The surface covered by the binder was a largely nonpolar stretch of β-strands, bordered by helices and loops, on 5-formyltetrahydrofolate cyclo-ligase from Planctomycetota. The binder was a helical minibinder of 92 residues. All structures and binding changes described here were computed from predicted interfaces, and none was measured.

Target sequence: MLYVPIRGEIDPITLASWAISADWDLCIGWGSSRSAVLQPVGVQPEFIAGGTWHRDQCEPDAWDMPVPRAHAPVRTASLTAVIVPGLAFDRRGQRLGRGAGVYDRFLSTLAPHTLRIGVIPDAQLVDALPTEPHDVPMHFVVTEKQVIATASLAP

Starting binder sequence: MSEREEGFREIRELLRRSGGSSDVEDIEKAIEIFERLVESAEDEDDKERLKFYSGLLKAYIMIIGFYPPEDYEDMRRLYEEIRREIEEWFRR

This is the structural model for those sequences.
């Protein structure tokens, strides 16, 4: 599952293009309401045709995230990997979100085999973040300069 | 020799031969063997682990599109860590 980037987020378009070329299904997170957990929805390869997000095909969801109008529900348990945005990550895979717990609730619903990949600008990679008992750490943290494997690689 | 033992032997050789290079053919073959082992596994915990390691290799292939291991030493270290986790699990 990927995201359509908003201001300050790293653009995962190359990952999306790679996934299509490897014959993977492309999924976007969709908030159908502010009380609903994010729903992964499948989207067509044409949505990223020419290596660009076709934002004119999107509508804002309940969290103002761009989501393609043409989408179909996908079972969360079927996800191979989730690309996760945030305001900050640390080297242990802890994440600071924008608040409201949108991704925090979603991450808690993932199957044990589903990979969690945090993507952040390197300048927003920090030494340590506070840990909460129910936090779901990332397996990898990826910046434009480096890739960090966290201690969470074992399921 | 069981199907699991034979599959592991093939995976270990493929991952060693690849060395984590940008030529992903051997890693892709290892992923196919993992997926075959998922289908034949009887234990649900084994299935979850096989899926997880298959996903790790898929994630590695995805990330080297940004960070070619020829240019980034951290990517080769990542690959060796993935290989070590897989090998350690199979020894059980």
């Amino acid at each position: 599952m990927l995201y359509v980037p908003i201001r300050g987020e790293i653009d995962p378009i190359t990952l999306a293009s790679w996934a299509i070329s490897a014959d993977w299904d492309l999924c976007i997170g969709w908030g159908s309401s502010r009380s609903a957990v994010l729903q992964p929805v499948g989207v067509q390869p044409e949505f990223i045709a020419g290596g660009t997000w076709h934002r004119d095909q999107c509508e804002p969801d309940a969290w103002d995230m761009p989501v393609p109008r043409a989408h179909a529900p996908v079972r969360t348990a079927s996800l191979t990997a989730v690309i996760v945005p945030g305001l900050a990550f640390d080297r242990r895979g802890q994440r600071l979100g924008r608040g409201a717990g949108v991704y925090d609730r979603f991450l808690s619903t993932l199957a044990p085999h589903t990979l969690r990949i945090g993507v952040i600008p390197d300048a927003q990679l920090v030494d340590a973040l506070p840990t909460e008992p129910h936090d779901v750490p990332m397996h990898f943290v990826v910046t434009e300069k480096q890739v960090i494997a966290t201690a969470s690689l074992a399921p | 020799m069981s199907e699991r033992e034979e599959g592991f032997r093939e995976i270990r050789e493929l991952l060693r031969r690849s060395g984590g290079s940008s030529d992903v053919e051997d890693i892709e073959k290892a992923i196919e063997i993992f997926e075959r082992l998922v289908e034949s596994a009887e234990d649900e915990d084994d299935k979850e682990r096989l899926k997880f390691y298959s996903g790790l290799l898929k994630a590695y292939i995805m990330i080297i599109g940004f960070y070619p291991p020829e240019d980034y030493e951290d990517m080769r270290r990542l690959y060796e860590e993935i290989r070590r986790e897989i090998e350690e699990w199979f020894r059980r």

Each mutant was built on the current lead, initially the starting design, and compared with it. Swaps always refer to binder positions.

The first mutant, F52H, read as a probable loss in predicted affinity. The swap replaced Phe52, in the binder's third helix, with a smaller and more polar ring. Neither design could be placed reliably on the target, so no contact could account for the loss.

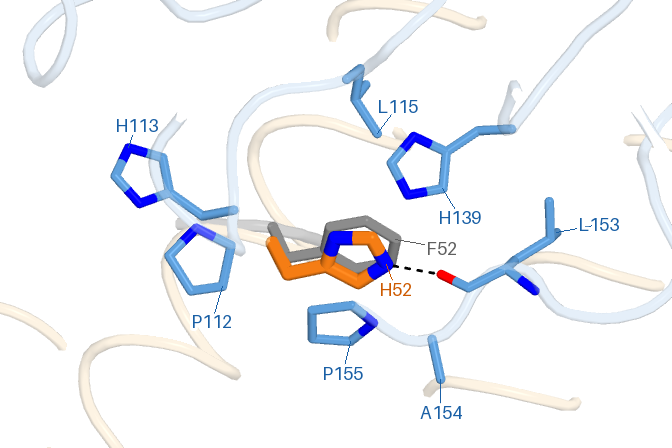
The F52H swap, with the old side chain in gray, the new one in orange, and target residues including His113, Leu115 and His139 in blue. In every panel, a dashed line is a polar contact in that particular model; the text counts only contacts that most of the models share.

Once F52W was in the sequence, predicted affinity was lower. Tryptophan kept the position aromatic while adding a second ring. The binding geometry remained uncertain, and the result suggested only that extra aromatic bulk was not enough.

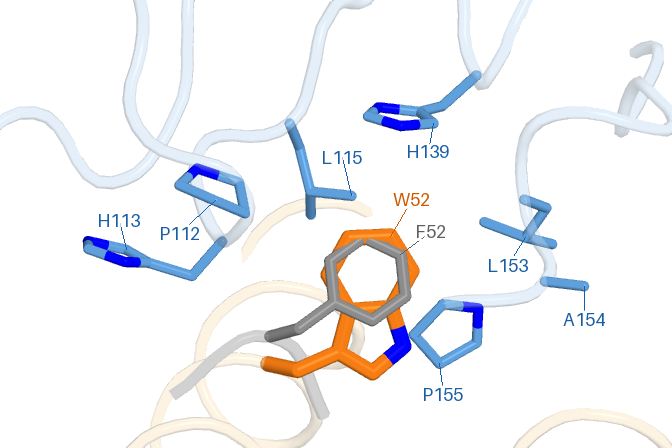
The F52W swap, shown with target residues His113, Leu115, His139 and Pro155.

With F52S and L78Y together, the target was expected to be held more weakly. This mutant traded the ring at position 52 for a small hydroxyl side chain and put tyrosine in place of Leu78 in the fourth helix. No dependable arrangement of the complex emerged, and the loss could not be assigned to either swap.

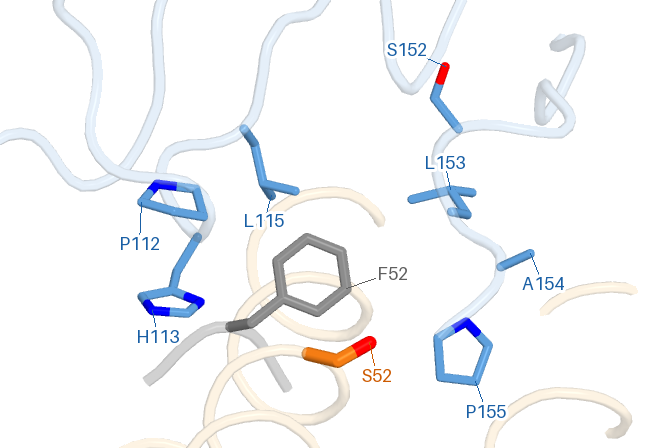
The F52S swap, shown with target residues His113, Leu115 and Leu153.

Modelled affinity for F52V was classed as compromised. Valine is nonpolar, but it is shorter than phenylalanine and its branching suits helices poorly. Either property might have mattered, although the placement was again too uncertain to tell. The starting design remained the current lead.

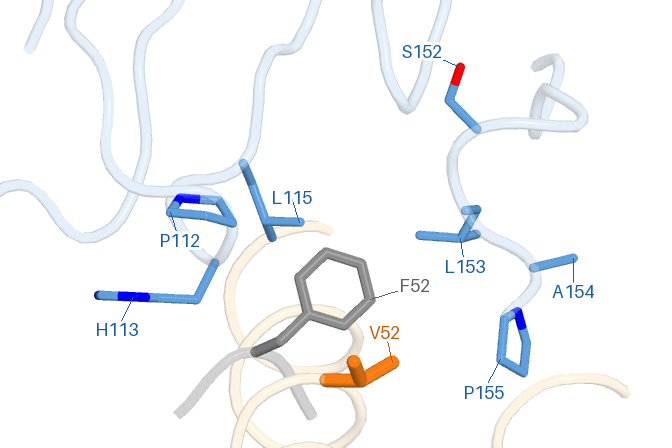
The F52V swap, shown with target residues His113, Leu115 and Pro155.

The likely effect of E81D was that predicted binding became neither stronger nor weaker. The swap shortened an acidic side chain in the fourth helix while preserving its charge. The contacts of Glu81 could not be established, and Asp81 made no lasting contact with the target. The swap was not kept.

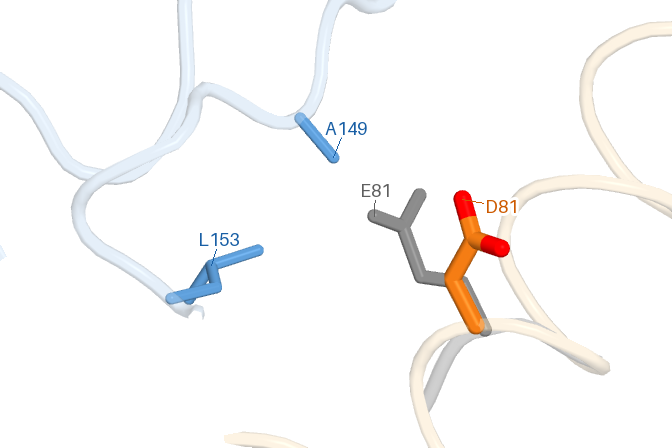
The E81D swap, shown with target residues Ala149 and Leu153.

With E85I applied, computed binding was enhanced. Whereas the starting design had no well-defined placement, this mutant set Ile85 of the fourth helix against Leu153, in a target helix. Replacing a carboxylate with a hydrocarbon plausibly gave that leucine a partner that could be shielded from water at little cost. The mutant became the current lead.

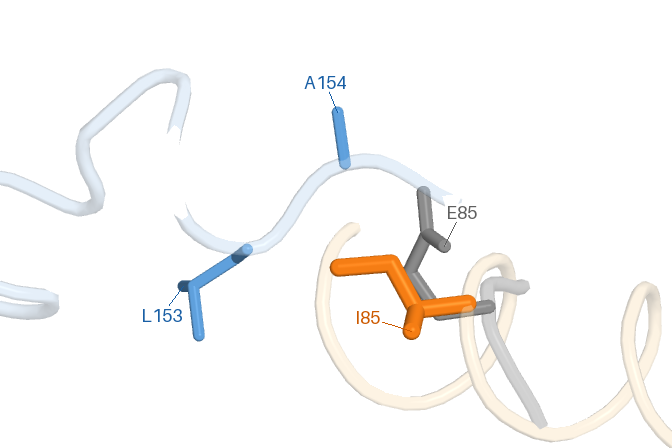
The E85I swap, shown with target residues Leu153 and Ala154.

F52Y read as a probable gain in predicted affinity. In the current lead, Phe52 rested against the target's His113, Leu115 and His139. Tyr52 kept those contacts, reached the target's Pro155 and formed a hydrogen bond to the backbone of Leu153.

The site appeared to suit a six-membered ring tipped with a hydroxyl, a shape that histidine, tryptophan, serine and valine lack. Those residues had been tried without Ile85, however, so the comparison was indirect. F52Y was carried forward with E85I.

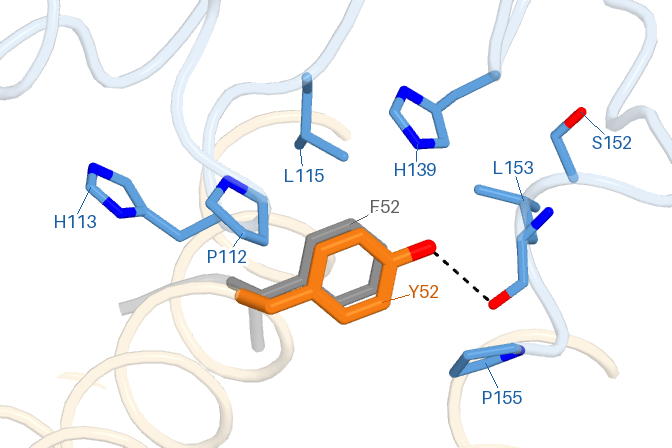
The F52Y swap, shown with target residues His113, Leu115, His139, Leu153 and Pro155.

Once Y67F was introduced, predicted affinity was essentially unchanged. Tyr67, in a binder loop, lay against the target's Val142 and Glu144, whereas Phe67 lay against Lys145, Gln146 and Val147. Removing the hydroxyl seemed to exchange one set of contacts for another of similar value, and Tyr67 was retained.

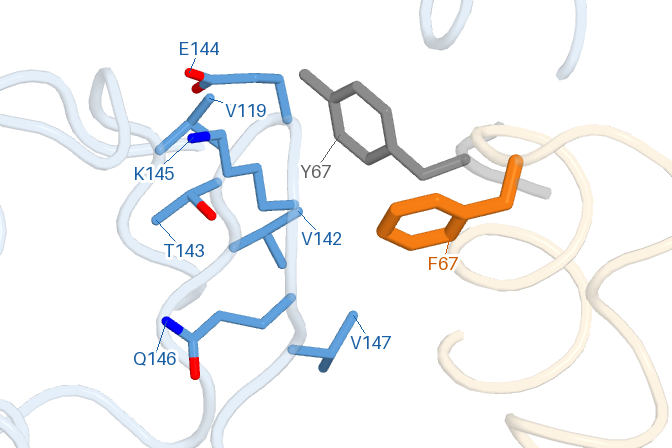
The Y67F swap, shown with the target segment from Val142 to Val147.

With A59V and F66W together, the target was predicted to be held far more tightly. Both positions lay in the third helix. Ala59 had touched only the target's Phe140, while the larger Val59 also reached Leu115 and Ile117 on the strands. Phe66 had leaned on the target's Leu15; Trp66 kept that contact, added Val119 and formed a hydrogen bond to Thr14, which an indole NH can do and a phenyl ring cannot.

Elsewhere, binder Ile63 lost contact with target Val142, and binder Leu78 with target Val147. Fuller coverage of the nonpolar surface and the new hydrogen bond may have outweighed those losses, but neither swap was tested alone, so the gain belonged to the pair. Both entered the current lead.

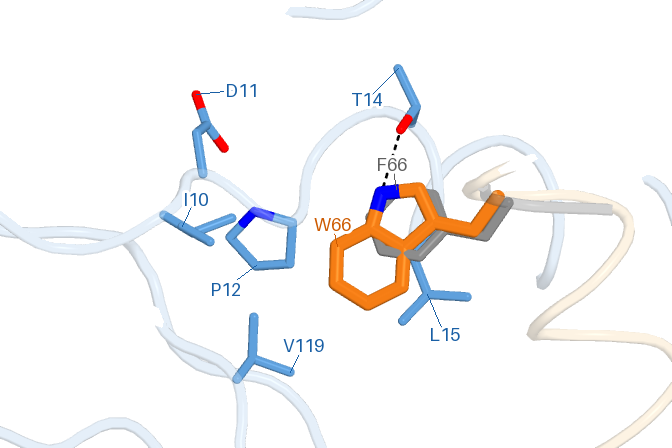
The F66W swap, shown with target residues Thr14, Leu15 and Val119.

For M62H, modelled affinity was compromised. Met62, in the third helix, had nestled against the target's Leu15, Trp18 and Ile83, whereas His62 met Ala22 and Trp24. Its neighbours changed partners too: binder Ile61 lost target Trp18, and binder Ile63 left Phe140 and Val147 for Leu15, Trp24 and Ile117. A rigid, polar ring probably fitted poorly where a flexible, nonpolar chain had lain, altering how the helix sat. Met62 was retained.

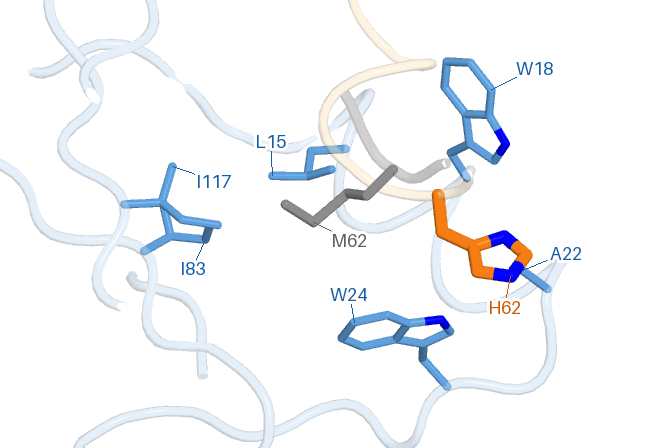
The M62H swap, shown with target residues Leu15, Trp18, Ala22, Trp24 and Ile83.

S18A was expected to make binding neither stronger nor weaker. Position 18 lay in the binder's first helix, and neither serine nor alanine there engaged the target consistently. Binder Ile85 picked up a contact with target Ala154 without evident benefit, and the swap was set aside.

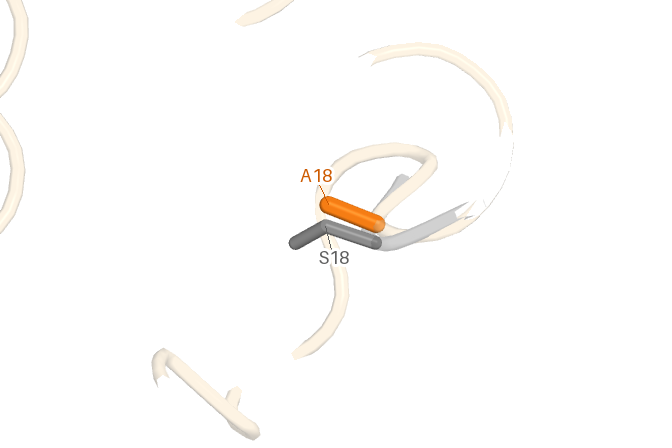
The S18A swap, with no target residue near enough to be drawn.

With D74N applied, computed binding was maintained. Asp74, in the fourth helix, had no persistent partner on the target, while Asn74 formed a hydrogen bond to the backbone of Val147. Such a bond can add little if it merely replaces one to water, which might explain the neutral result. The current lead kept Asp74.

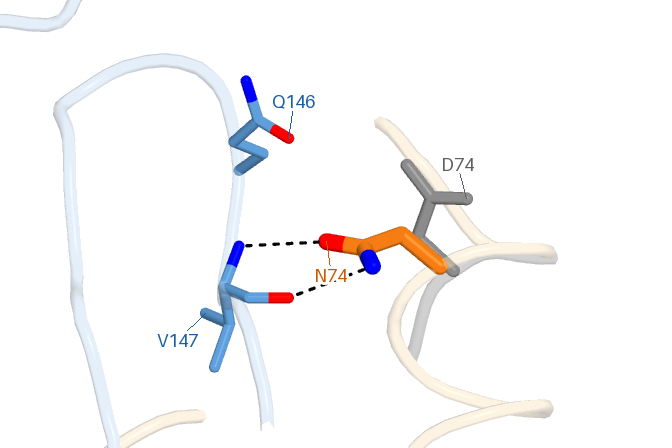
The D74N swap, shown with target residues Gln146 and Val147.

D71N probably made no real difference to predicted affinity. Asp71, in a binder loop, had no stable contact with the target, and Asn71 only grazed Lys145. Binder Ile85 gained target Ala154, while binder Met62 lost target Ile83. These shifts brought no apparent net advantage, and the swap was not adopted.

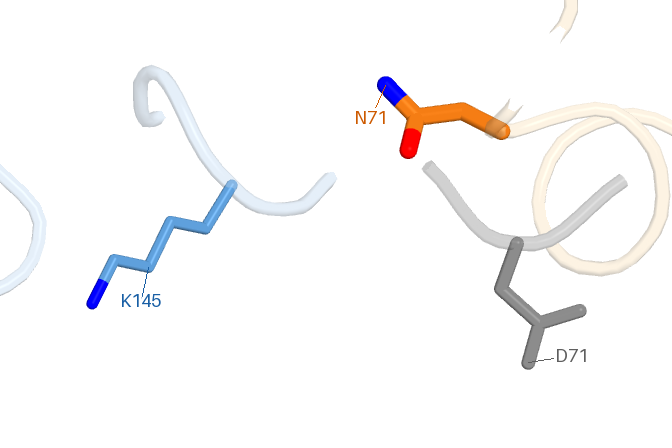
The D71N swap, shown with target residue Lys145.

Once D71N and D74N were both in the sequence, predicted affinity was about the same. Where neither aspartate had held a contact, Asn71 again brushed the target's Lys145 and Asn74 again bonded to the backbone of Val147. Binder Ile63 lost its contact with target Phe140. Removing both negative charges revealed no combined benefit, and the current lead stood.

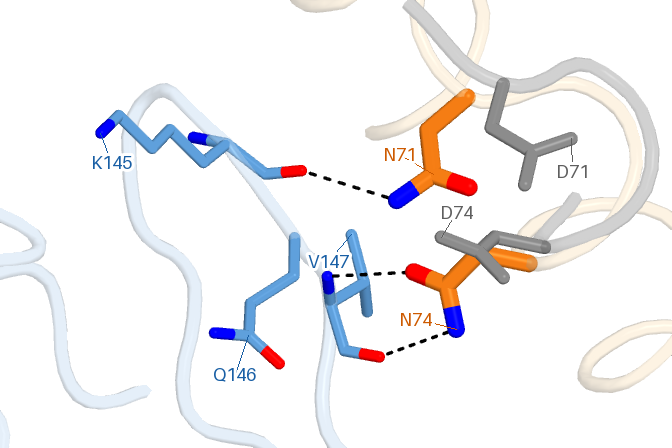
The D71N and D74N swaps, shown with target residues Lys145, Gln146 and Val147.

With G55S, the target was expected to be held about as tightly as before. Gly55, in the third helix, had made only glancing contact with the target's Thr80 and Leu115, whereas Ser55 formed a hydrogen bond to the backbone of His113. Binder Trp66 and Ile85 gained packing against target Thr14 and Ala154, respectively, but binder Tyr52 lost His139 and binder Met62 lost Ile83. The gains and losses may have cancelled, and the swap was not kept.

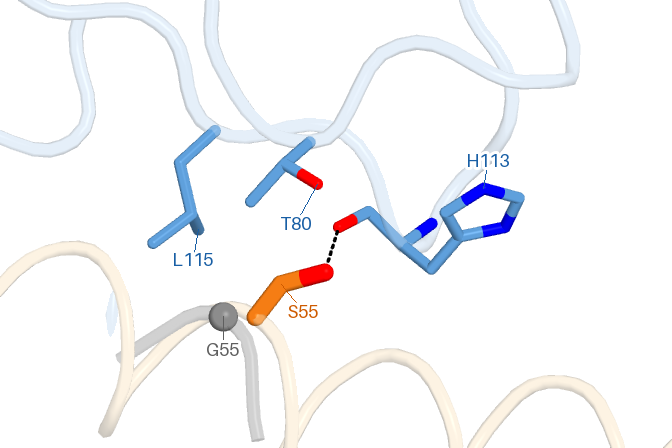
The G55S swap, shown with target residues Thr80, His113 and Leu115.

The best design overall carried F52Y, A59V, F66W and E85I. It was predicted to bind far better than the starting design, and its interface was modelled with confidence.

Final binder sequence: MSEREEGFREIRELLRRSGGSSDVEDIEKAIEIFERLVESAEDEDDKERLKYYSGLLKVYIMIIGWYPPEDYEDMRRLYEEIRRIIEEWFRR

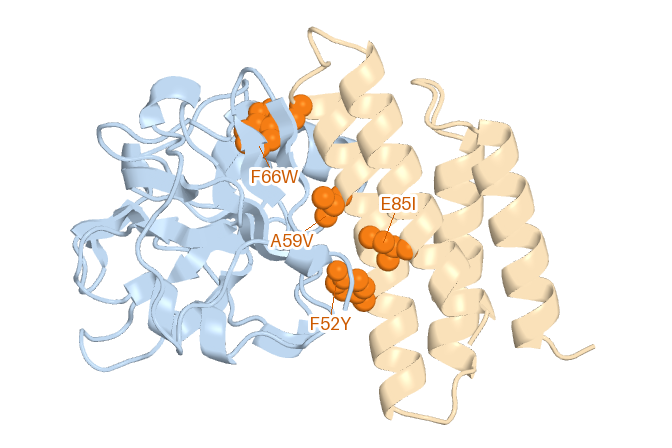
The final complex, with the target in pale blue, the binder in pale orange and the side chains that differ from the start as orange spheres.

Taken together, the predictions favored a binder whose third helix laid nonpolar side chains across the target's strands and an adjoining helix. Binder Leu56, Val59 and Ile63 covered the patch formed by target Leu115, Ile117, Phe140 and Val147. Binder Ile61 met target Trp18, and the flexible Met62 fitted against Leu15, Trp18 and Ile83. The fourth helix added nonpolar support, with Met75, Leu78 and Ile85 on the target's Val147, Phe140 and Leu153, respectively.

At either end of this patch, the favored design had an aromatic residue that could both pack and hydrogen bond: Tyr52 to the backbone of target Leu153, and Trp66, whose benefit was seen only together with Val59, to target Thr14. Long charged side chains lined the rim, with binder Glu48 and Lys51 at target His113, Arg49 at Pro155 and Lys58 at Trp24.

The predictions disfavored histidine at binder position 62 and preferred isoleucine to glutamate at 85. At position 52 they disfavored histidine, tryptophan and valine, as well as serine paired with L78Y, at least in the starting background. Conservative swaps at 18, 55, 67, 71, 74 and 81 brought no predicted gain, even when they added a hydrogen bond. Among the mutants tried, new hydrogen bonds accompanied better predicted binding only where the same side chain also extended its packing on the target.